# A nanobody against a Trifolium SKP1-like protein

A tryptophan, with its broad ring and hydrogen-bonding nitrogen, stands out in a largely helical site on the SKP1-like protein of Trifolium, the target of this nanobody.

Target sequence: MSERFADITKTISVDDVDTISVHKMNSKMLEMVLEYCKNVKHNSGLMTDVELKDWIAQFLDVDPKTLLDLLTSACYMKVDSLMKLTWSKIDGMIKGKTPEEISEIFGAADN

Starting nanobody: EVQLVESGGGLVQAGGSLRLSCVASGITKNKGLEAWYRQPPGNERDWVATIFDSLTFSADSVKGRFTVSRDNAKNTLYLQMNSLEPEDTATYYCWDFDRFIWGQGTLVTVSS

Predicted structure:
């Protein structure tokens, strides 16, 4: 995990970004990704599939902006299962909605 | 004003290939979260594949057959579709999560 984080950091150069906010991935997002990895890996043999699914659903029960931050953090850390689960929830939130509704959900500045 | 324009759709035999393009007009694109969606006739839009920076992932139903890529110099998102099946018949849309827009779509019809 830590070597992957270092590799991700080397991949994301300052020249690659037009906003400083992308470089400010907070420690909370890192902690959430690590928590996911520990619980999914640790619990895969200790919980039923239903129990694990319920845990994951509660883990992802966060506000939409946090979901986007979690998706990008999972991408940077190459946690494939978290990327897919987070994206699936985001996809479910945009299904059947207009661009304006989606912008309102995920926090475009001019709501 | 930013617009997304899909192209490359058409009629193709099962087992064939197509490459779709999504051109963003009005700005130079060099970032962000972009995706391909498809809408089969009479059904809801379904997610196909997503790209963030250089990282990609796709729906299990198309994994190994479809590849998403991006050419930032041309402001273009691509979807390479191989081993097409009749179930892939749909209107394909690109989506831009930075601007919260999608294009008009391009129709792909796969005949058996």
């Amino acid at each position: 995990m830590s070597e992957r984080f270092a590799d991700i950091t080397k991949t994301i150069s300052v020249d690659d970004v037009d906003t400083i906010s992308v470089h400010k991935m907070n420690s909370k997002m890192l902690e959430m990704v690590l928590e996911y990895c520990k619980n999914v890996k640790h619990n895969s043999g200790l919980m039923t599939d239903v129990e694990l699914k319920d845990w994951i659903a509660q883990f992802l029960d966060v506000d939409p902006k946090t979901l986007l931050d979690l998706l990008t953090s999972a991408c940077y850390m190459k946690v494939d299962s978290l990327m897919k689960l987070t994206w699936s929830k985001i996809d479910g939130m945009i299904k059947g909605k207009t661009p304006e509704e989606i912008s309102e959900i995920f926090g475009a500045a001019d709501n | 004003e930013v617009q997304l324009v899909e192209s490359g759709g058409g009629l193709v035999q099962a087992g064939g290939s197509l490459r779709l393009s999504c051109v963003a007009s009005g700005i130079t694109k060099n970032k962000g979260l972009e995706a391909w969606y498809r809408q089969p006739p009479g059904n809801e839009r379904d997610w196909v594949a997503t790209i963030f920076d250089s990282l990609t992932f796709s729906a299990d139903s198309v994994k190994g057959r479809f590849t998403v890529s991006r050419d930032n110099a041309k402001n273009t998102l691509y979807l390479q579709m191989n081993s097409l099946e009749p179930e892939d018949t749909a209107t394909y849309y690109c989506w831009d999560f930075d601007r919260f827009i999608w294009g008009q779509g391009t129709l792909v019809t796969v005949s058996s």

Every structure here, like every gain, loss or neutral effect, is a computational estimate rather than a measurement. Numbering runs sequentially along each chain, without an antibody scheme. Each variant is built on and compared with the reference, the best design so far.

## The CDR loops

Problem: What happens when L33D in CDR1 and L55D in CDR2 replace two leucines with aspartates?

Solution: The pair is expected to reduce affinity greatly. Binder L33 rests against target L71, and L55 against target C75, but the variant has no reliable docking arrangement. Charges probably suit these nonpolar contacts poorly, though neither substitution can be blamed alone.

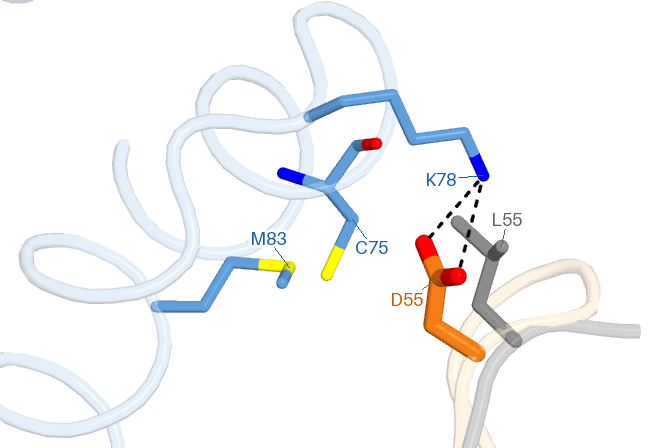
L55D near target C75, K78 and M83, with the old side chain gray, the new one orange and target residues blue. The close-ups each come from a single predicted structure, whose polar contacts are dashed; the text goes by what most predictions agree on, which may be fewer bonds.

Problem: How does F100N, in CDR3, fare?

Solution: This variant is expected to be a weaker binder. The phenylalanine lies against target I102, S103, F106 and A108, whereas the small, polar asparagine only grazes P99, I102 and S103. Lost hydrophobic contact is the likely cost.

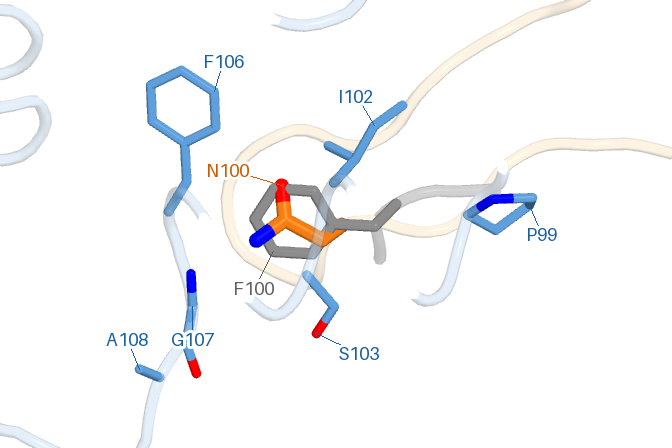
F100N beside target P99, I102, S103 and F106.

Problem: What does F97Y do by adding a hydroxyl in CDR3?

Solution: It is computed to be unfavorable. Phenylalanine contacts target L68, W87, I90 and I94. Tyrosine keeps only L68 and forms a hydrogen bond to target D69, which apparently cannot repay the lost packing.

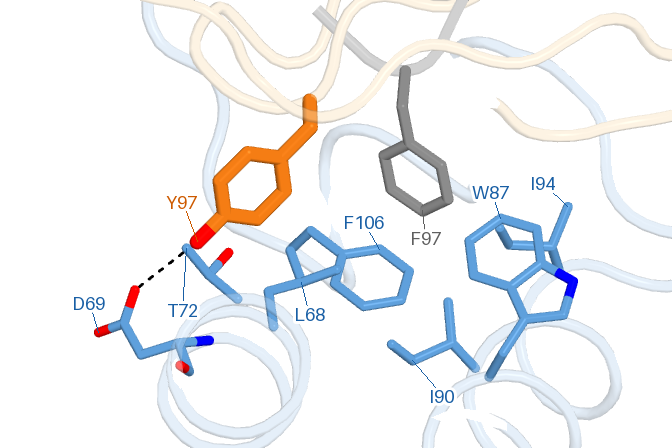
F97Y among target L68, D69, W87, I90 and I94.

Problem: What follows from K31F, an aromatic ring in place of a CDR1 charge?

Solution: K31F is expected to enhance affinity and joins the reference. Neither side chain touches the target consistently. Binder F100 gains contact with target G107, but the contacts do not clearly explain the improvement.

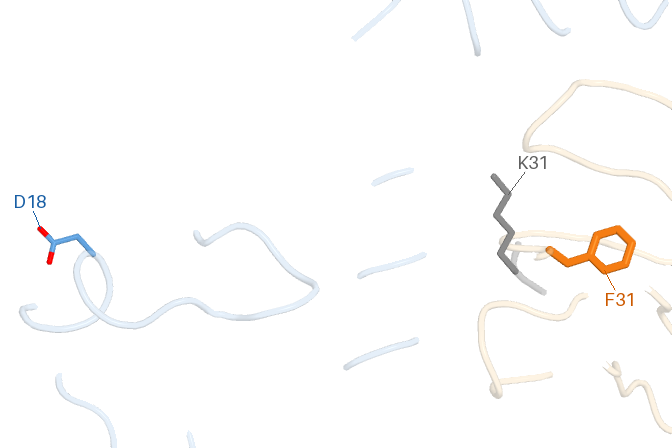
K31F with target D18.

## The aromatic side chains of CDR2 and CDR3

Problem: How does F100A compare with the reference?

Solution: A much weaker binder is expected. The ring covers target I102, S103, F106 and G107, while alanine reaches only S103. A new backbone hydrogen bond to that serine seems a poor exchange for so much surface.

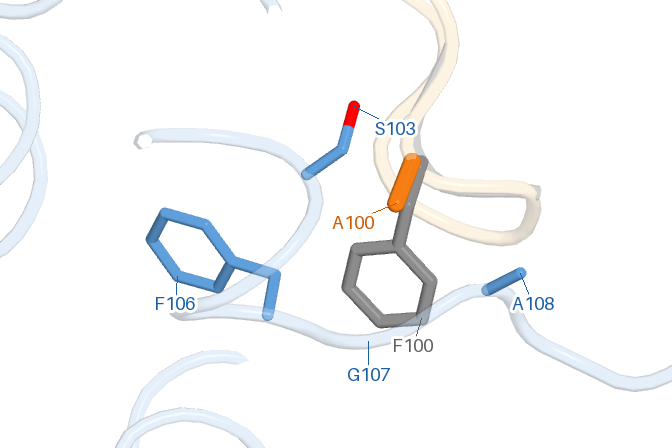
F100A near target S103, F106 and G107, with the old binder laid onto the new pose.

Problem: What is the effect of F97L, which keeps this position hydrophobic?

Solution: It is expected to reduce affinity. Of the ring's contacts with target L68, W87, I90 and F106, leucine retains only W87. Shape and reach appear to matter along with hydrophobicity.

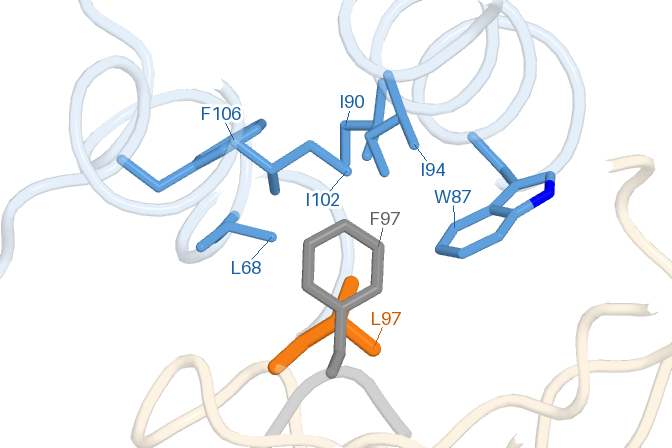
F97L among target L68, W87, I90 and F106.

Problem: What happens with F57E in CDR2?

Solution: The substitution is computed to be strongly unfavorable. Phenylalanine sits against target M83 and W87. With glutamate the nanobody docks differently, making a salt bridge to target K95 but placing the acid against target D91. Lost packing and charge repulsion plausibly outweigh the bridge.

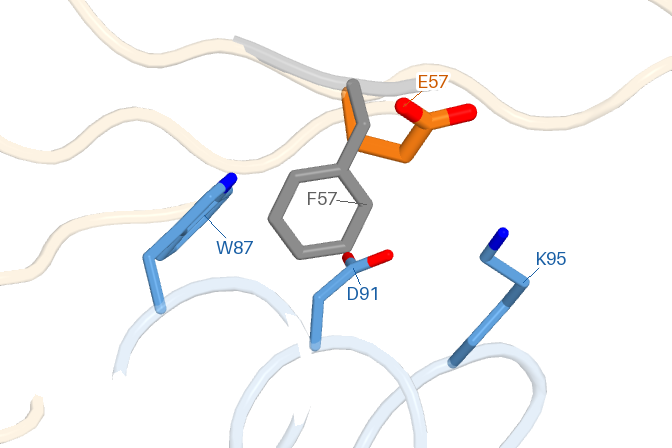
F57E near target W87, D91 and K95, with the old binder laid onto the new pose.

Problem: What if F100G removes that CDR3 side chain altogether?

Solution: This is expected to reduce affinity sharply. Glycine merely brushes target S103, the ring's other contacts vanish, and the nanobody shifts. As with alanine, there seems too little to cover the patch.

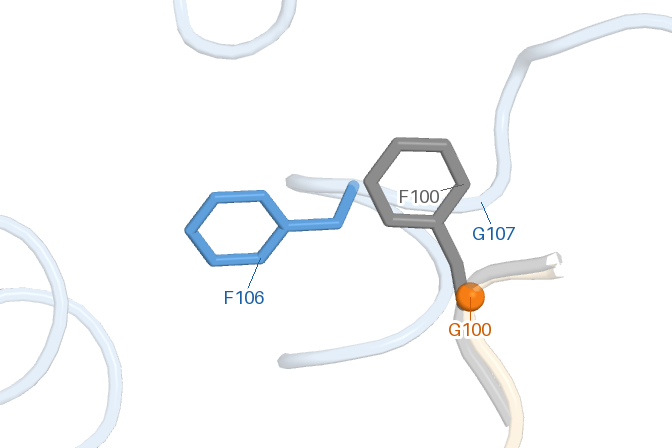
F100G near target F106 and G107, with the old binder laid onto the new pose.

Problem: How does F52V, in CDR2, turn out?

Solution: It is computed to be about neutral, so the reference stands. The ring contacts target T72, C75 and Y76, and valine contacts L71 and T72. Neighbors may compensate, since binder L55 picks up target Y76 and binder F57 picks up target C75.

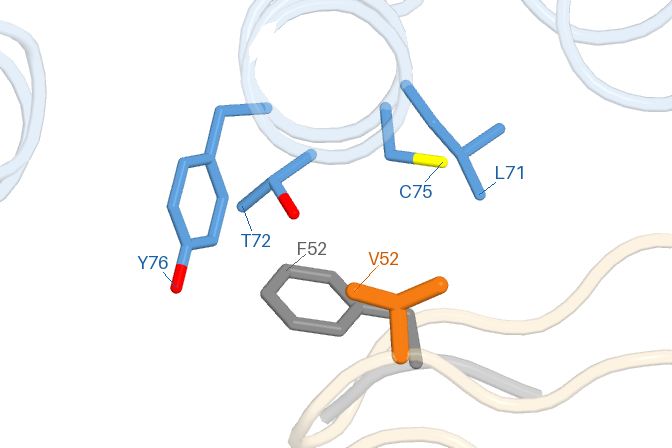
F52V beside target L71, T72, C75 and Y76.

Problem: What does the flexible methionine of F100M do?

Solution: The variant is expected to be a weaker binder. Methionine holds target F106 but loses I102, S103 and G107. Like asparagine, it costs less than alanine or glycine, suggesting that bulk helps and a broad ring helps most.

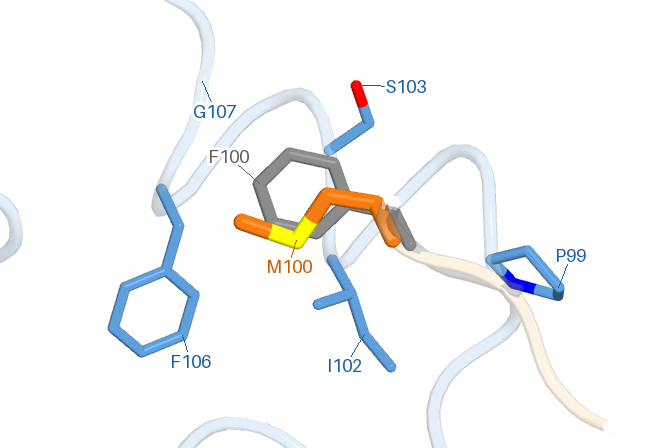
F100M beside target I102, S103, F106 and G107.

Problem: How do the CDR2 substitutions T50M and F52Y fare together?

Solution: They are computed to be unfavorable. Tyrosine preserves the contacts with target T72, C75 and Y76, but methionine loses threonine's contact with target W87, and the binder moves. That hints at T50M, although neither change is isolated.

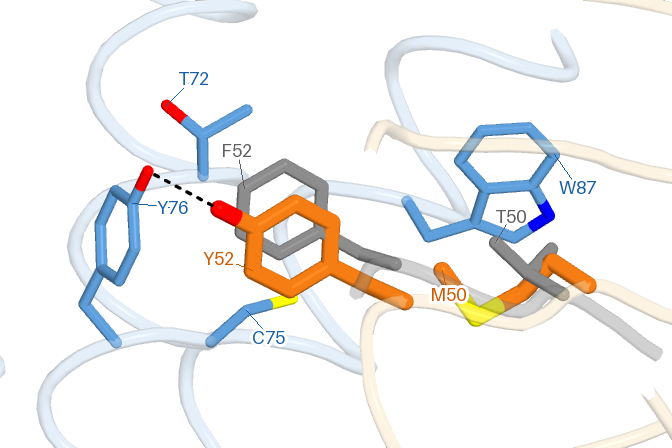
T50M and F52Y with target T72, C75, Y76 and W87.

Problem: What comes of combining A35S in CDR1 with F97G?

Solution: The combination is expected to reduce affinity. Serine touches target W87 as alanine does, while glycine gives up target L68, W87, I90 and F106. The nanobody shifts, and its T28 and K29 form hydrogen bonds to the backbone of target N111, apparently without making up for the missing ring.

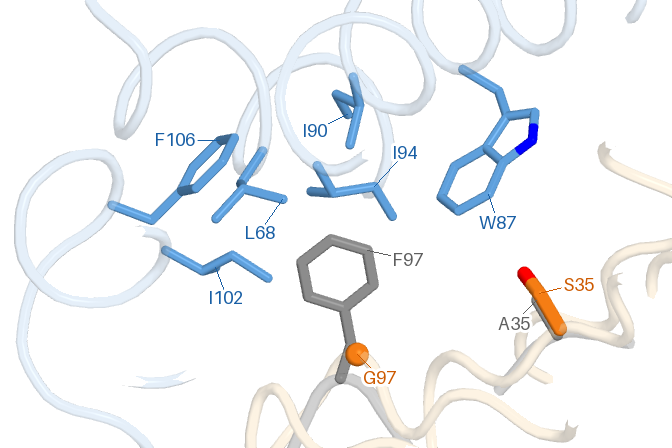
A35S and F97G with target L68, W87, I90 and F106.

## The target surface from C75 to F106

Problem: What happens when L55F enlarges a CDR2 side chain?

Solution: A stronger binder is expected, and L55F joins K31F in the reference. Phenylalanine keeps leucine's contacts with target C75 and K78 and adds Y76. Packing between the aromatic rings is a plausible source of the gain.

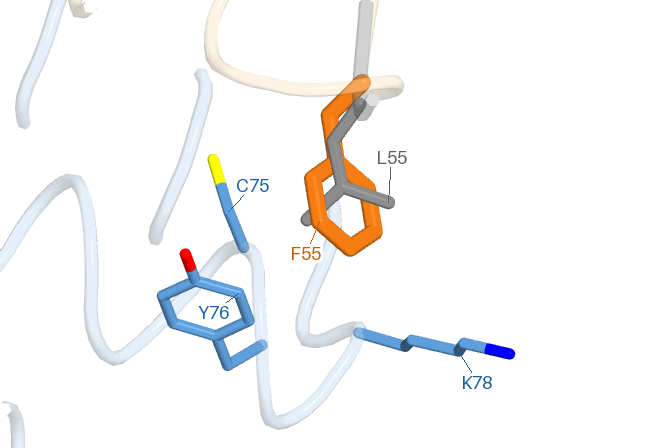
L55F beside target C75, Y76 and K78.

Problem: What results when F52L and F97M replace two rings at once?

Solution: The pair is expected to enhance affinity, and both enter the reference. Leucine keeps target T72 and C75 and trades Y76 for L71. Methionine keeps target I94 and F106 but releases L68, W87 and I90. Hydrogen bonds appear from binder T50 to target W87 and from binder D53 to target Y76. The slimmer side chains may let these polar partners meet, but neither substitution earns the credit alone.

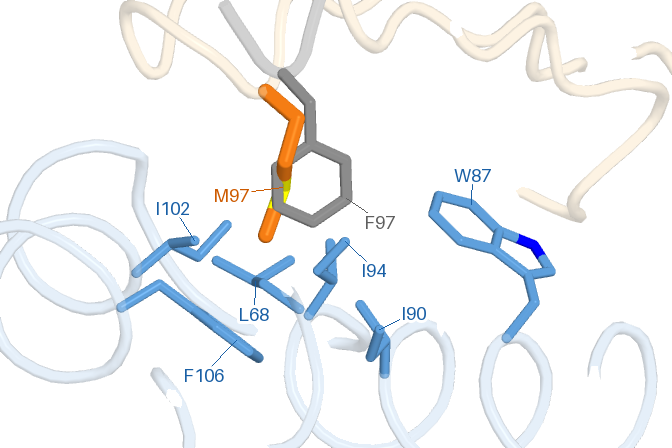
F97M among target L68, W87, I90, I94 and F106.

Problem: How does F100A behave in this reference?

Solution: It is again computed to be strongly unfavorable. Alanine keeps target S103 and loses I102, F106 and G107, and binder T50 loses its hydrogen bond to target W87. The changes elsewhere do not seem to make this ring dispensable.

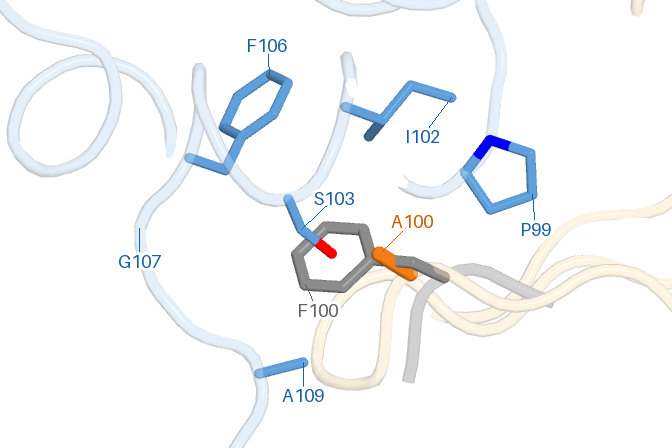
F100A beside target I102, S103, F106 and G107.

Problem: What about L52A together with the reversion M97F?

Solution: This variant is expected to be a weaker binder. The restored ring regains target L68, W87 and I90, but alanine loses target L71 and T72 and scarcely reaches C75. Either substitution could contribute.

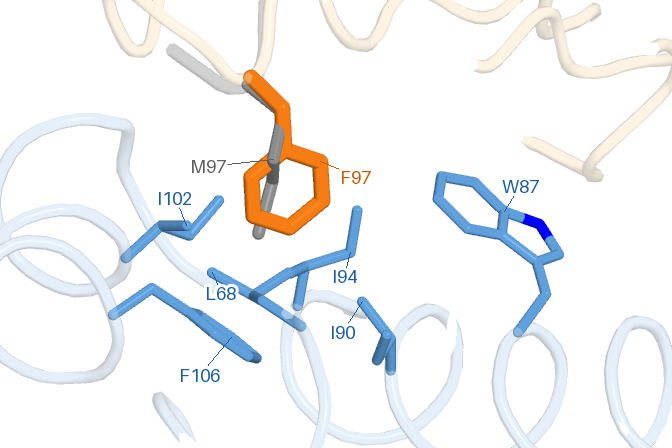
M97F among target L68, W87, I90, I94 and F106.

Problem: And if M97F comes with its CDR3 neighbor D98Q?

Solution: These are expected to reduce affinity. Binder position 98 has no lasting target contact before or after. Phenylalanine adds target W87 and I90, yet the hydrogen bond from binder T50 to W87 disappears. That loss may matter, as may the removed charge.

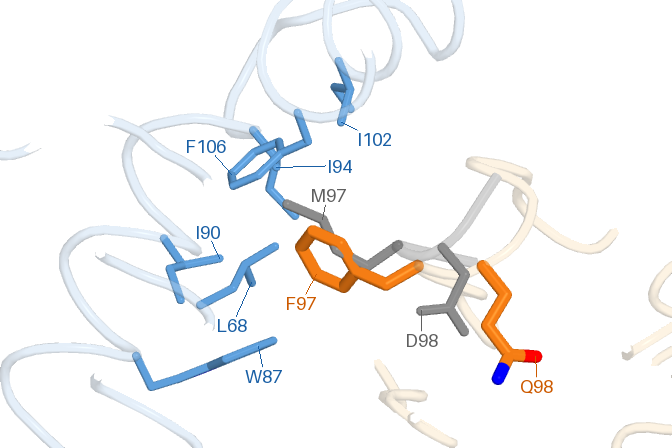
M97F and D98Q with target W87, I90, I94 and F106.

Problem: What does F57E do in the remodeled CDR2?

Solution: Once more, a far weaker binder is expected. The ring's contacts with target L71, M83 and W87 give way to a glancing touch on K84. The nanobody shifts, breaking its hydrogen bonds to target W87 and Y76 and its salt bridge to target K24. Both glutamate variants suggest that this nonpolar patch accommodates an acid poorly.

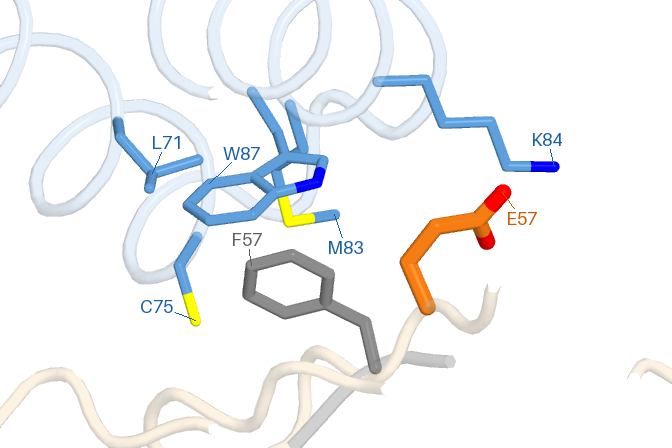
F57E near target L71, M83, K84 and W87.

## The whole interface

The best design carries K31F, F52L, L55F and F97M. It is expected to be a much stronger binder than the start, and its interface is predicted with confidence.

Final nanobody: EVQLVESGGGLVQAGGSLRLSCVASGITKNFGLEAWYRQPPGNERDWVATILDSFTFSADSVKGRFTVSRDNAKNTLYLQMNSLEPEDTATYYCWDMDRFIWGQGTLVTVSS

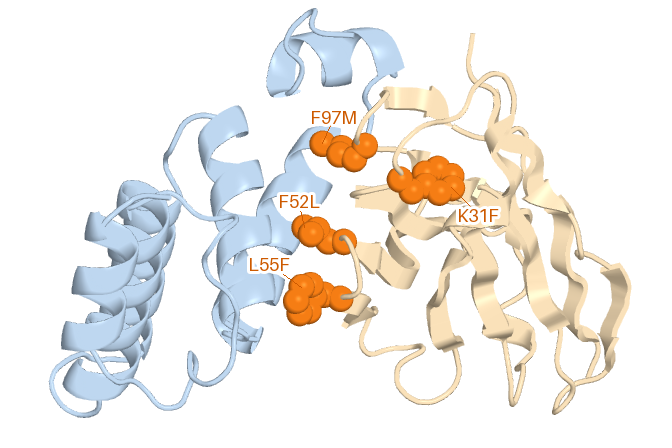
The final complex, with the target pale blue, the binder pale orange and side chains that differ from the start as orange spheres.

The predictions favor a mostly hydrophobic face around target W87, supplied by binder L33, A35, W47, T50 and F57. Binder Y37, T50 and D53 add hydrogen bonds to target D91, W87 and Y76, respectively.

They favor phenylalanine at binder position 100 against target I102 and F106, at 57 against target M83 and W87, and at 55 against target C75 and Y76. Phenylalanine at 31 is also preferred, for unclear reasons. Binder position 52 accepts a medium-sized nonpolar side chain, and leucine there does best in company with methionine at 97.

They argue against acids at binder position 57 or at 33 and 55 together, smaller side chains at 100, and tyrosine or leucine at 97.